# Lab notebook: an antibody Fv against the ParE toxin

Target, the ParE toxin of a type II toxin-antitoxin system from an unclassified Butyrivibrio: MNVFEVKATTQAEEQIREIAYHISVTLQAPDAAAAMLDDLDEAFETISKNPERQFLVEEEPWHSEGVRKIKVKNYLVYFWIDIEHAAVQVTGVCYAKRDQKKFLSKMDLH

Starting design, an antibody Fv with VH and VL each numbered sequentially along its own chain: VH: EVQLVQSGAEVKKPGESLRISCKGSGYIRLSEVITWVRQMPGKGLEWMGRILLLISAPNYSPSFQGHVTISADKSISTAYLQWSSLKASDTAMYYCARENARLGFGLDYWGQGTLVTVSS VL: DIQMTQSPSSLSASVGDRVTITCRASQSVDDWLNWYQQKPGKAPKLLIYAADRLQSGVPSRFSGSGSGTDFTLTISSLQPEDFATYYCQQSLEDPPRTFGQGTKVEIK

Modelled complex:
């Protein structure tokens, strides 16, 4: 079984930082922020081992481009599989109740 | 395996500044939280504060708020503890440790300690 | 701040003895209570978390119990390597995560 290296786009990294900052500093809930990041860490481990088991995004053109998603409690993590480099490219992280179509339309794939 | 390596022992005079470091090997997790713990000679452990490395967001014990600065540089997996003006009462062993939310926020890995001696 | 008071401050015991150390919180910490062992010249080591959960690699002779304000660390049969200082720590979500003052276990 191959283990894929999990990478994140600059945009995805900033989204993760913004979510964590909001919970920890703005909402004054640092333990909740750490717990949310730990949940993301576990999800990254899951997609590093079995990235093909996660569902493709239904909306085009992302479905045809191979973009997948995994739900992490109240968040969605978007990614695609870079088979050539044995890597998973995380392209977005957002609240699950956010307008996903609008989020996807602004998502960087690289 | 997680390892925390602290900077070396320091001998300082009152009024001097100091920054000590805690570097993690193999840090790849988003959730990394580093706690600083003071142990004065012959005394017990004192929780000073912690920092979420990803966003460099510290939280302090009220006893240490305003007396020390906790900071981080995630890109080199390093947390810092800093004084702008040391006092003789700052003489102590300083530990960094990883806080693990899945282990009841327990400190599951510890650095070797940095001895700071402040004397006139 | 939640104050954590350990009893006794020190004790003397022989190899094979059952040792009990108590920790009292000034207000309820539910089960957010951790125990550490520290040997001279070394960093502390996590033994027990969440009041009664044994950390990986810690011998089964160590156990924790309690909830709310009163907690106990028990060593069922003291071994030579168990002579150390033991600390409790409350880890309720809001800082600070205060430690007890420590209990030194010495050879009799």
């Amino acid at each position: 079984m191959n283990v894929f290296e999990v990478k994140a786009t600059t945009q995805a990294e900033e989204q993760i930082r913004e979510i964590a900052y909001h919970i920890s500093v703005t909402l004054q809930a640092p333990d909740a922020a750490a717990a949310m990041l730990d949940d993301l860490d576990e999800a990254f481990e899951t997609i590093s081992k079995n990235p093909e088991r996660q569902f493709l995004v239904e909306e085009e053109p992302w479905h045809s481009e191979g973009v997948r998603k995994i739900k992490v409690k109240n968040y969605l993590v978007y990614f695609w599989i870079d088979i050539e480099h044995a890597a998973v490219q995380v392209t977005g992280v957002c609240y699950a109740k956010r307008d996903q179509k609008k989020f996807l339309s602004k998502m960087d794939l690289h | 395996e997680v390892q925390l390596v602290q900077s070396g022992a320091e001998v300082k005079k009152p009024g001097e500044s100091l920054r000590i470091s805690c570097k993690g090997s193999g840090y790849i997790r988003l959730s990394e939280v580093i706690t600083w713990v003071r142990q004065m000679p012959g005394k017990g452990l004192e929780w000073m504060g912690r920092i979420l490395l990803l966003i460099s967001a510290p939280n302090y014990s009220p006893s240490f708020q305003g007396h020390v600065t906790i900071s981080a540089d995630k890109s080199i997996s390093t947390a810092y503890l800093q004084w702008s003006s040391l006092k003789a009462s700052d003489t102590a062993m300083y530990y960094c440790a990883r806080e693990n939310a899945r282990l009841g926020f327990g400190l599951d890995y510890w650095g070797q300690g940095t001895l700071v001696t402040v004397s006139s | 701040d939640i104050q954590m008071t350990q009893s006794p401050s020190s004790l003397s015991a022989s190899v094979g003895d059952r040792v009990t150390i108590t920790c009292r919180a000034s207000q309820s910490v539910d089960d957010w209570l951790n125990w550490y062992q520290q040997k001279p010249g070394k960093a502390p080591k996590l033994l027990i978390y969440a009041a009664d959960r044994l950390q990986s690699g810690v011998p089964s002779r160590f156990s924790g119990s309690g909830s709310g304000t009163d907690f106990t660390l028990t060593i069922s049969s003291l071994q030579p390597e168990d002579f150390a200082t033991y600390y409790c720590q409350q880890s309720l979500e809001d800082p600070p995560r205060t430690f007890g003052q420590g209990t030194k276990v010495e050879i009799k």

Every structure and every effect on binding below is computed, judged from how a structure prediction model rates the interface, and none is measured.

## Trial 1: VH Arg29 and VL Asp94

The swaps are histidine in place of VH Arg29, in CDR-H1, and lysine in place of VL Asp94, in CDR-L3. Modelled with the target, the variant is seemingly a much weaker binder, so the starting design remains the incumbent. In the incumbent, Arg29 forms salt bridges with target Asp38 and Asp41, while Asp94 only grazes target Asp31. The model settles on no reliable placement for either new side chain. Histidine is mostly neutral at physiological pH, so a weaker pull on the two aspartates may contribute.

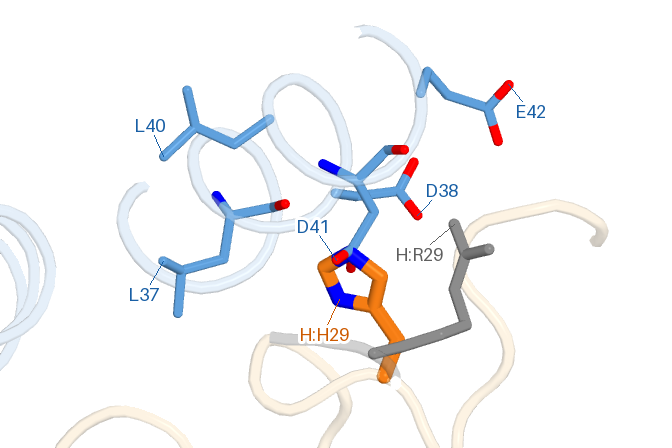
Close-up of histidine (orange) in place of VH Arg29 (gray), laid onto the earlier design's pose, with target Leu37, Asp38, Leu40, Asp41 and Glu42 in blue. Each close-up shows one of several predicted models, with close polar atoms joined by dashes; the text follows the consensus of the predictions, so the two can differ.

## Trial 2: VH Ile55 and VH Ala57

Both swaps fall in CDR-H2: phenylalanine in place of VH Ile55 and proline in place of VH Ala57. This pair is predicted to bind the target far more loosely, and the incumbent stands. Ile55 rests against target Arg17, Ala20 and Tyr21; Ala57 makes only slight contact with target Ser24 and Val25. The variant has no dependable modelled pose, so its contacts cannot be read. Phenylalanine's bulk and proline's rigidity are both plausible causes, and nothing here separates them.

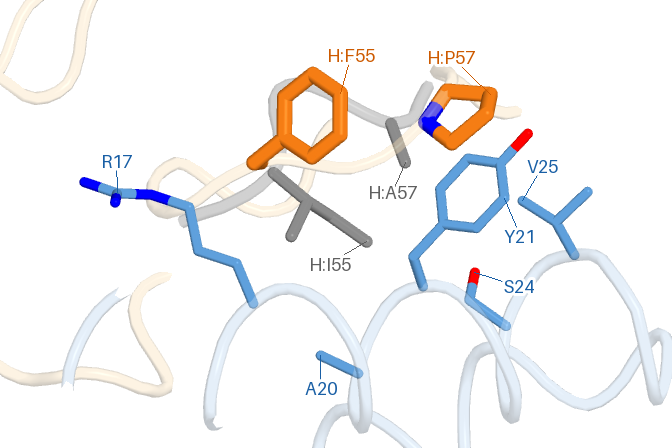
Close-up of phenylalanine in place of VH Ile55 and proline in place of VH Ala57, with target Arg17, Ala20, Tyr21, Ser24 and Val25.

## Trial 3: VH Arg29 and VH Arg102

Leucine goes in place of VH Arg29, in CDR-H1, and lysine in place of VH Arg102, in CDR-H3. Introducing the two swaps is expected to lower affinity for the target, and the incumbent is kept. Leu29 still lies against target Asp41 but forfeits the salt bridges to Asp38 and Asp41. Lys102 keeps its salt bridges to target Asp38 and Glu42, though it no longer packs against Glu42, and the whole pose shifts. The likeliest reason is the positive charge lost at position 29.

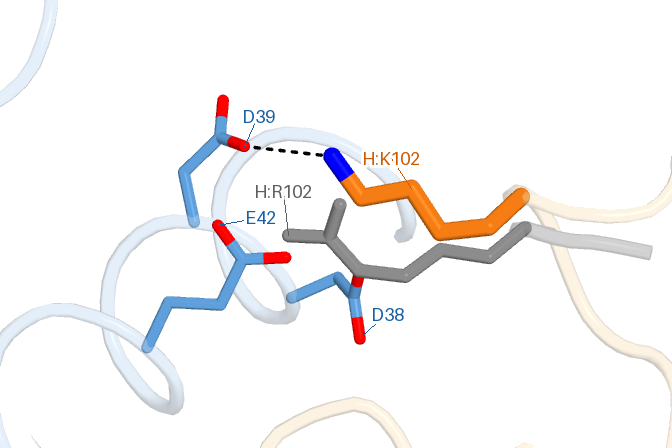
Close-up of lysine in place of VH Arg102, with target Asp38, Asp39 and Glu42.

## Trial 4: VH Arg50 and VH Ile55

Two CDR-H2 swaps come together: histidine in place of VH Arg50 and arginine in place of VH Ile55. The predicted interface is likely far worse than the incumbent's, which carries on unchanged. Arg50 holds a salt bridge to target Asp31, and Ile55 sits on Arg17, Ala20 and Tyr21 of the target. The model gives no trustworthy position for either replacement. Arginine at 55 would bring positive charge towards target Arg17, so repulsion may play a part.

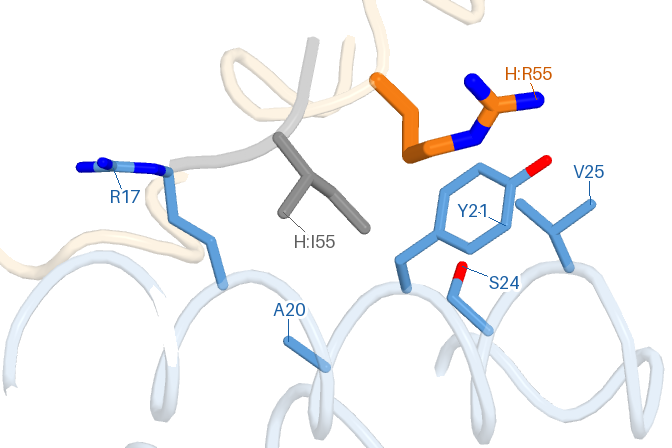
Close-up of arginine in place of VH Ile55, with target Arg17, Ala20, Tyr21, Ser24 and Val25.

## Trial 5: VH Arg29 and VH Leu54

Aspartate replaces VH Arg29 in CDR-H1, and arginine replaces VH Leu54 in CDR-H2. The variant is modelled as a much weaker binder; the incumbent is retained. Arg29 pairs with target Asp38 and Asp41, whereas Leu54 packs on target Arg17 and Leu37 and makes a backbone hydrogen bond to Arg17. No clear placement emerges for the new residues. Both swaps would set like charges near each other, aspartate by the target's aspartates and arginine by its Arg17, which probably disfavors binding.

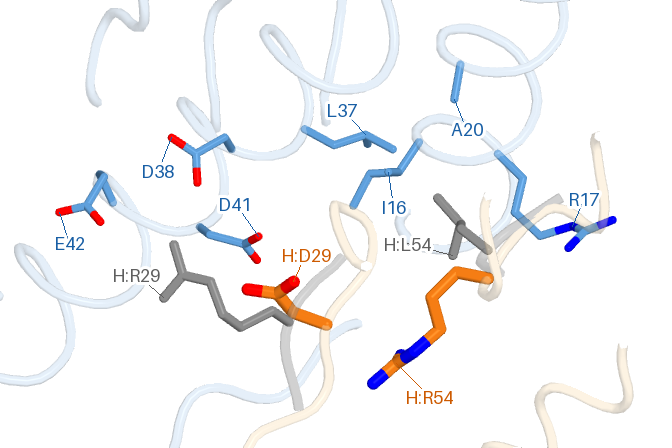
Close-up of arginine in place of VH Leu54 and aspartate in place of VH Arg29, laid onto the earlier design's pose, with target Ile16, Arg17, Ala20, Leu37, Asp38, Asp41 and Glu42.

## Trial 6: VH Leu30 and VH Ser31

Neighbors in CDR-H1 change here: lysine in place of VH Leu30 and histidine in place of VH Ser31. The pair is predicted to bind much more loosely than the incumbent, which stays in place. Leu30 nestles among target Leu37, Leu40, Asp41 and Phe44, and its backbone hydrogen-bonds to Asp41. Ser31 touches target Leu37 and Asp38 and hydrogen-bonds to Asp41 through both backbone and side chain. The variant's own contacts are unresolved. Putting a charged lysine into a largely greasy site is a likely cost.

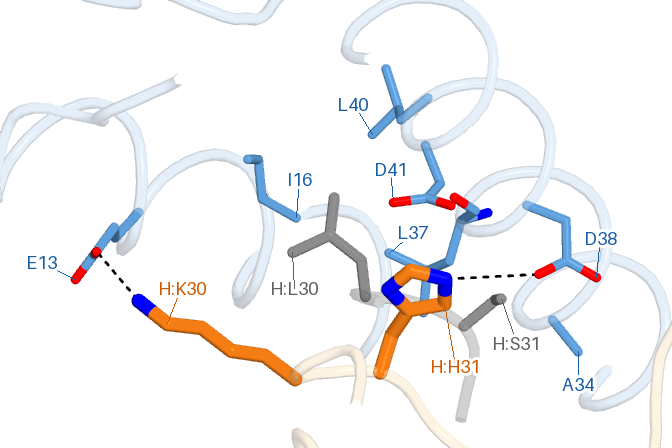
Close-up of histidine in place of VH Ser31 and lysine in place of VH Leu30, with target Glu13, Ile16, Ala34, Leu37, Asp38, Leu40 and Asp41.

## Trial 7: VH Leu54 and VH Ile55

Alanine takes the place of VH Leu54 and valine the place of VH Ile55, both in CDR-H2. Introducing them is predicted to lower affinity for the target sharply, so the incumbent holds. Val55 keeps all the contacts of Ile55, with target Arg17, Ala20 and Tyr21. Ala54, by contrast, scarcely reaches target Arg17 and Leu37. The lost nonpolar surface at 54 is the more visible change, though the pair was not split.

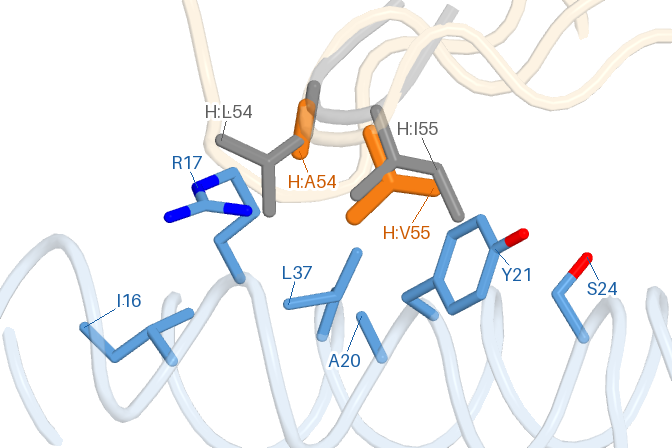
Close-up of valine in place of VH Ile55 and alanine in place of VH Leu54, with target Ile16, Arg17, Ala20, Tyr21, Ser24 and Leu37.

## Trial 8: VH Glu99 and VH Phe105

In CDR-H3, glutamine goes in place of VH Glu99 and tyrosine in place of VH Phe105. The modelled interface is likely better than the incumbent's, and this variant becomes the new incumbent. Glu99 had placed its negative charge close to target Asp31; Gln99 is neutral and makes only light contact there. Tyr105 packs on Asp31 as Phe105 did. Easing the like charge may help, but the contacts do not show which swap matters.

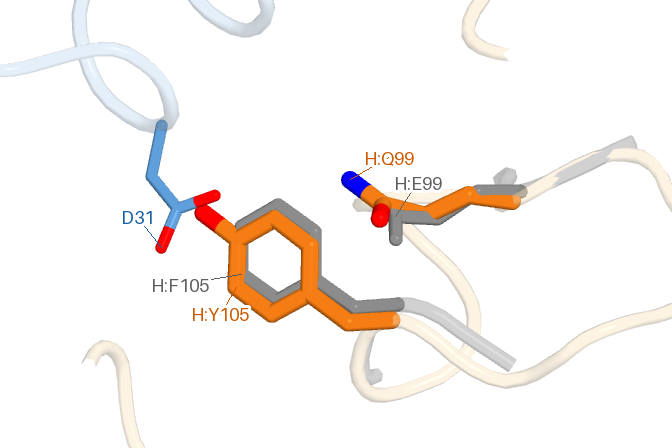
Close-up of tyrosine in place of VH Phe105 and glutamine in place of VH Glu99, with target Asp31.

## Trial 9: VH Ala57 and VH Gly106

Valine goes in place of VH Ala57, in CDR-H2, and alanine in place of VH Gly106, in CDR-H3. Modelled against the target, the variant is seemingly a stronger binder and takes over as the incumbent. Where Ala57 had only brushed target Ser24 and Val25, Val57 packs on Tyr21 and Val25. Position 106 has no steady contact with the target before or after. Valine's larger nonpolar surface is a reasonable explanation, though any share from Ala106 stays unknown.

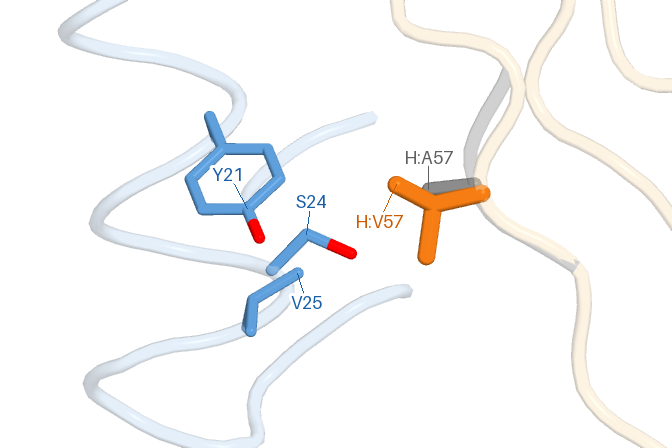
Close-up of valine in place of VH Ala57, with target Tyr21, Ser24 and Val25.

## Trial 10: VH Leu52 and VL Arg97

The swaps are isoleucine in place of VH Leu52, in CDR-H2, and lysine in place of VL Arg97, in CDR-L3. The pair is predicted to bind the target more tightly, and it becomes the incumbent. Ile52 packs on target Pro30 instead of Leu37, while Lys97 preserves the salt bridge to target Asp31. Nearby, VH Gln99 now hydrogen-bonds to Asp31, VH Ala101 packs on target Ala35, and VL Asp94 packs on Pro30. These added contacts may account for the gain, but neither swap can claim it alone.

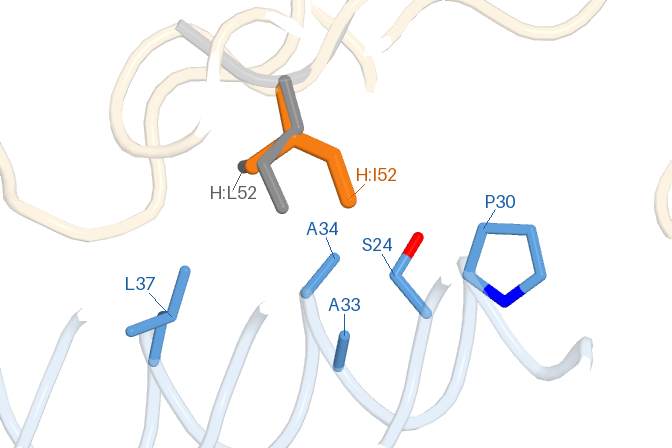
Close-up of isoleucine in place of VH Leu52, with target Ser24, Pro30, Ala33, Ala34 and Leu37.

## Trial 11: VH Leu30 and VH Leu54

Valine replaces VH Leu30 in CDR-H1, and tryptophan replaces VH Leu54 in CDR-H2. Introducing both is expected to cut affinity for the target heavily; the incumbent remains. Val30 keeps its backbone hydrogen bond to target Asp41 and its packing on Leu37 and Phe44, but no longer packs on Leu40 or Asp41. Trp54 leaves target Leu37 for Glu13 and Ile16. Valine's smaller size and tryptophan's bulk both look ill-suited, with their shares unresolved.

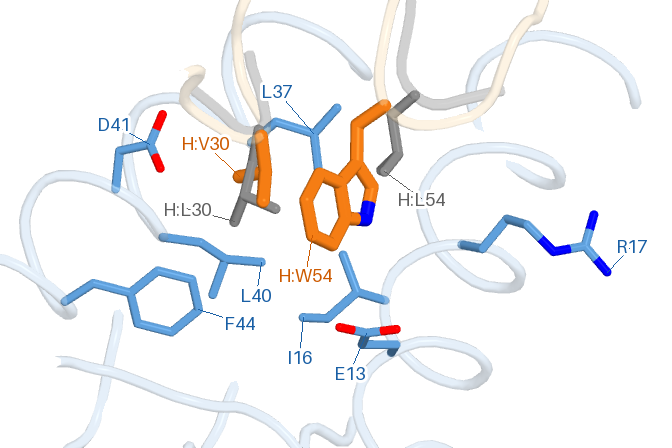
Close-up of valine in place of VH Leu30 and tryptophan in place of VH Leu54, with target Glu13, Ile16, Arg17, Leu37, Leu40, Asp41 and Phe44.

## Trial 12: VH Arg50 and VL Ser91

Leucine goes in place of VH Arg50, in CDR-H2, and glutamine in place of VL Ser91, in CDR-L3. The predicted interface is likely worse than the incumbent's, which is kept. Arg50's salt bridge to target Asp31 disappears, leaving Leu50 with faint contact to Pro30 and Asp31. Gln91 touches Asp31 as lightly as Ser91 did, and VH Tyr105 loses its hydrogen bond to the backbone of Asp31. An uncharged, nonpolar leucine probably makes a poor partner for an aspartate.

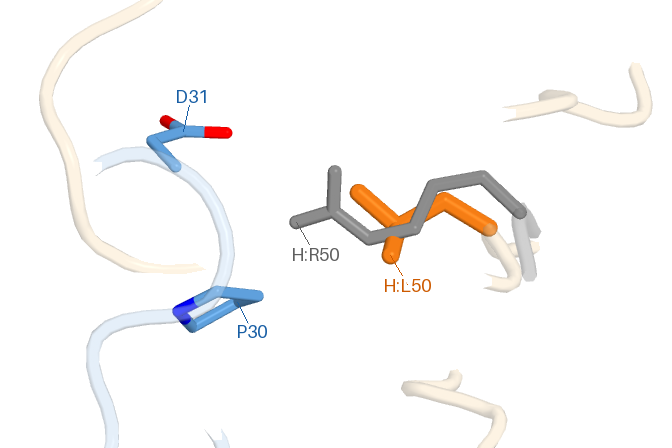
Close-up of leucine in place of VH Arg50, with target Pro30 and Asp31.

## Trial 13: VH Arg50 and VH Ala101

Tyrosine goes in place of VH Arg50, in CDR-H2, and glutamine in place of VH Ala101, in CDR-H3. The variant is seemingly about equal to the incumbent as a modelled binder, so it is not carried forward. Tyr50 exchanges the salt bridge for hydrogen bonds to target Asp31 and packing on Pro30. Gln101 gains a hydrogen bond to target Asp38, while VH Arg102 loses its salt bridge to that same residue. Gains and losses may roughly cancel.

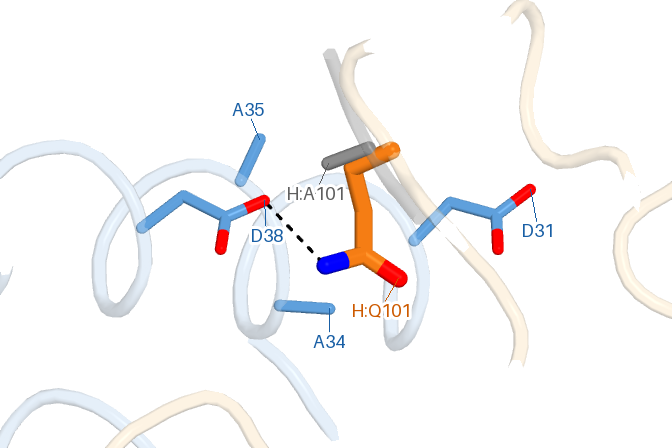
Close-up of glutamine in place of VH Ala101, with target Asp31, Ala34, Ala35 and Asp38.

## Trial 14: VH Leu30 and VH Leu54

Serine replaces VH Leu30 in CDR-H1, and glutamine replaces VH Leu54 in CDR-H2. The pair is predicted to bind the target far more loosely, and the incumbent stays. Ser30 retains a hydrogen bond to target Asp41 but none of Leu30's packing on Leu37, Leu40, Asp41 and Phe44. Gln54 still packs on target Leu37. Small, polar serine likely cannot replace the nonpolar contact lost at 30; glutamine's part is unclear.

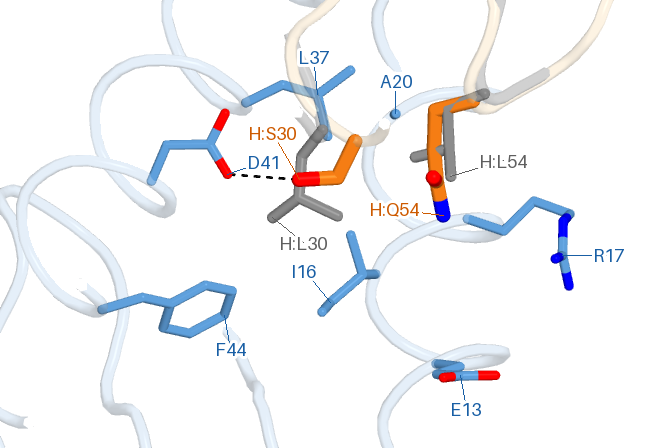
Close-up of serine in place of VH Leu30 and glutamine in place of VH Leu54, with target Glu13, Ile16, Arg17, Ala20, Leu37, Asp41 and Phe44.

## Trial 15: VH Leu30 and VH Ser31

CDR-H1 receives glutamine in place of VH Leu30 and arginine in place of VH Ser31. Introducing them is predicted to lower affinity for the target, and the incumbent is unchanged. Gln30 has no lasting contact with the target. Arg31 does gain a salt bridge to target Asp41 and packs on Leu37 and Phe44, yet VH Arg102 loses its salt bridge to Asp38. The new charge pair apparently does not repay the nonpolar packing lost at 30.

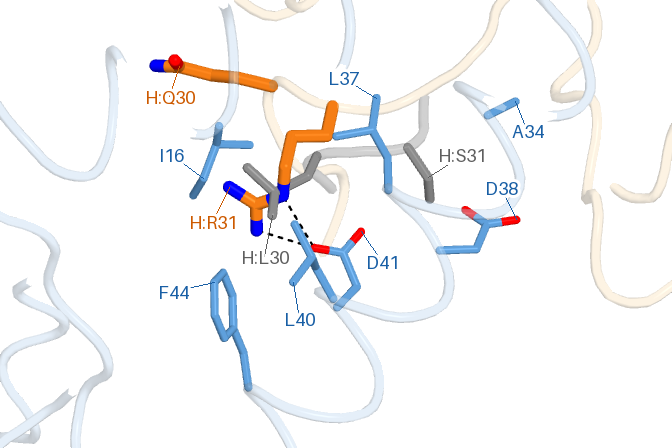
Close-up of arginine in place of VH Ser31 and glutamine in place of VH Leu30, with target Ile16, Ala34, Leu37, Asp38, Leu40, Asp41 and Phe44.

## Trial 16: VH Ile52 and VH Gln99

Leucine goes in place of VH Ile52, in CDR-H2, and glutamate in place of VH Gln99, in CDR-H3. The modelled interface is likely on a par with the incumbent's, which is retained. Leu52 packs on target Leu37 rather than Pro30, and Glu99 trades a hydrogen bond with target Asp31 for a nearby like charge. That cost is perhaps small here, or offset by Leu52; the pair cannot say which.

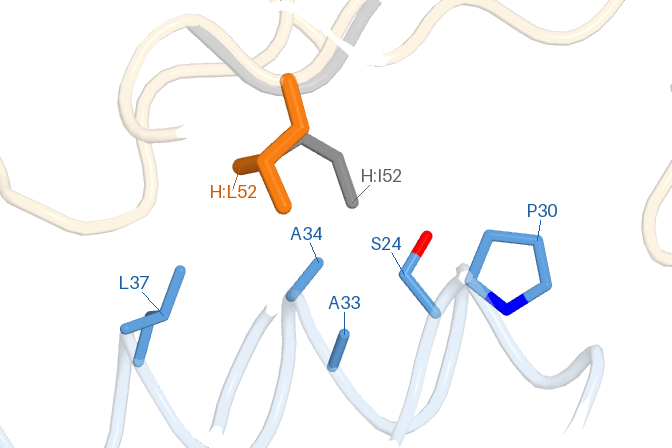
Close-up of leucine in place of VH Ile52, with target Ser24, Pro30, Ala33, Ala34 and Leu37.

## Trial 17: VH Tyr105 and VL Lys97

Phenylalanine goes in place of VH Tyr105, in CDR-H3, and arginine in place of VL Lys97, in CDR-L3. The variant is seemingly a weaker binder in the model, and the incumbent stays. Phe105 still packs on target Asp31 but loses the hydrogen bond to its backbone, having no hydroxyl. Arg97 keeps the salt bridge to Asp31. Hydrogen bonds from VH Gln99 and VL Asp94 to Asp31 also vanish. The missing hydroxyl is a likely contributor, not a proven one.

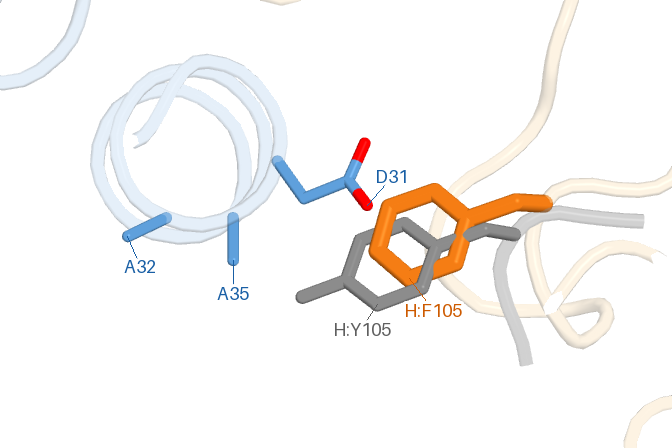
Close-up of phenylalanine in place of VH Tyr105, with target Asp31, Ala32 and Ala35.

## Final design

The overall best is the variant from Trial 10, predicted to bind far better than the starting design. It carries Ile52, Val57, Gln99, Tyr105 and Ala106 in VH, and Lys97 in VL.

Final design, VH and VL: VH: EVQLVQSGAEVKKPGESLRISCKGSGYIRLSEVITWVRQMPGKGLEWMGRIILLISVPNYSPSFQGHVTISADKSISTAYLQWSSLKASDTAMYYCARQNARLGYALDYWGQGTLVTVSS VL: DIQMTQSPSSLSASVGDRVTITCRASQSVDDWLNWYQQKPGKAPKLLIYAADRLQSGVPSRFSGSGSGTDFTLTISSLQPEDFATYYCQQSLEDPPKTFGQGTKVEIK

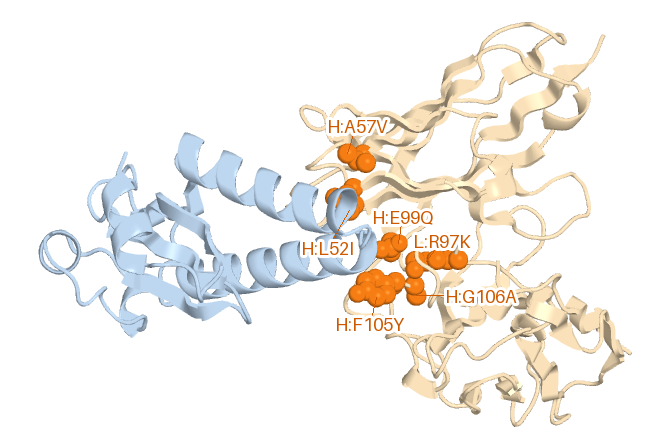
The whole final complex, with the target in pale blue, the binder in pale orange and the side chains that differ from the start as orange spheres.

## What this target wants from a binder

Every trial pairs two swaps, so these lessons are what the predictions favor, not isolated effects.

The acidic stretch of target Asp38, Asp41 and Glu42 favors positive charge: arginine at VH 29 and 102. Histidine, leucine and aspartate at 29 all sit in losing pairs. Between them, VH 30 wants leucine against Leu37, Leu40 and Phe44; lysine, valine, serine and glutamine all accompany losses. Serine at VH 31 also looks worth keeping.

In CDR-H2, the predictions favor leucine at 54, isoleucine at 55 and valine at 57, facing a nonpolar strip beside target Arg17. Charge, excess bulk or trimming here comes with large predicted losses. Position 52 seems to accept isoleucine or leucine.

Around target Asp31, partners that are positive or can hydrogen-bond do best: arginine or perhaps tyrosine at VH 50, tyrosine at VH 105 and lysine at VL 97. Leucine at VH 50 is best avoided. Glutamine at VH 99 is a sensible choice over glutamate, though the evidence for it is mixed.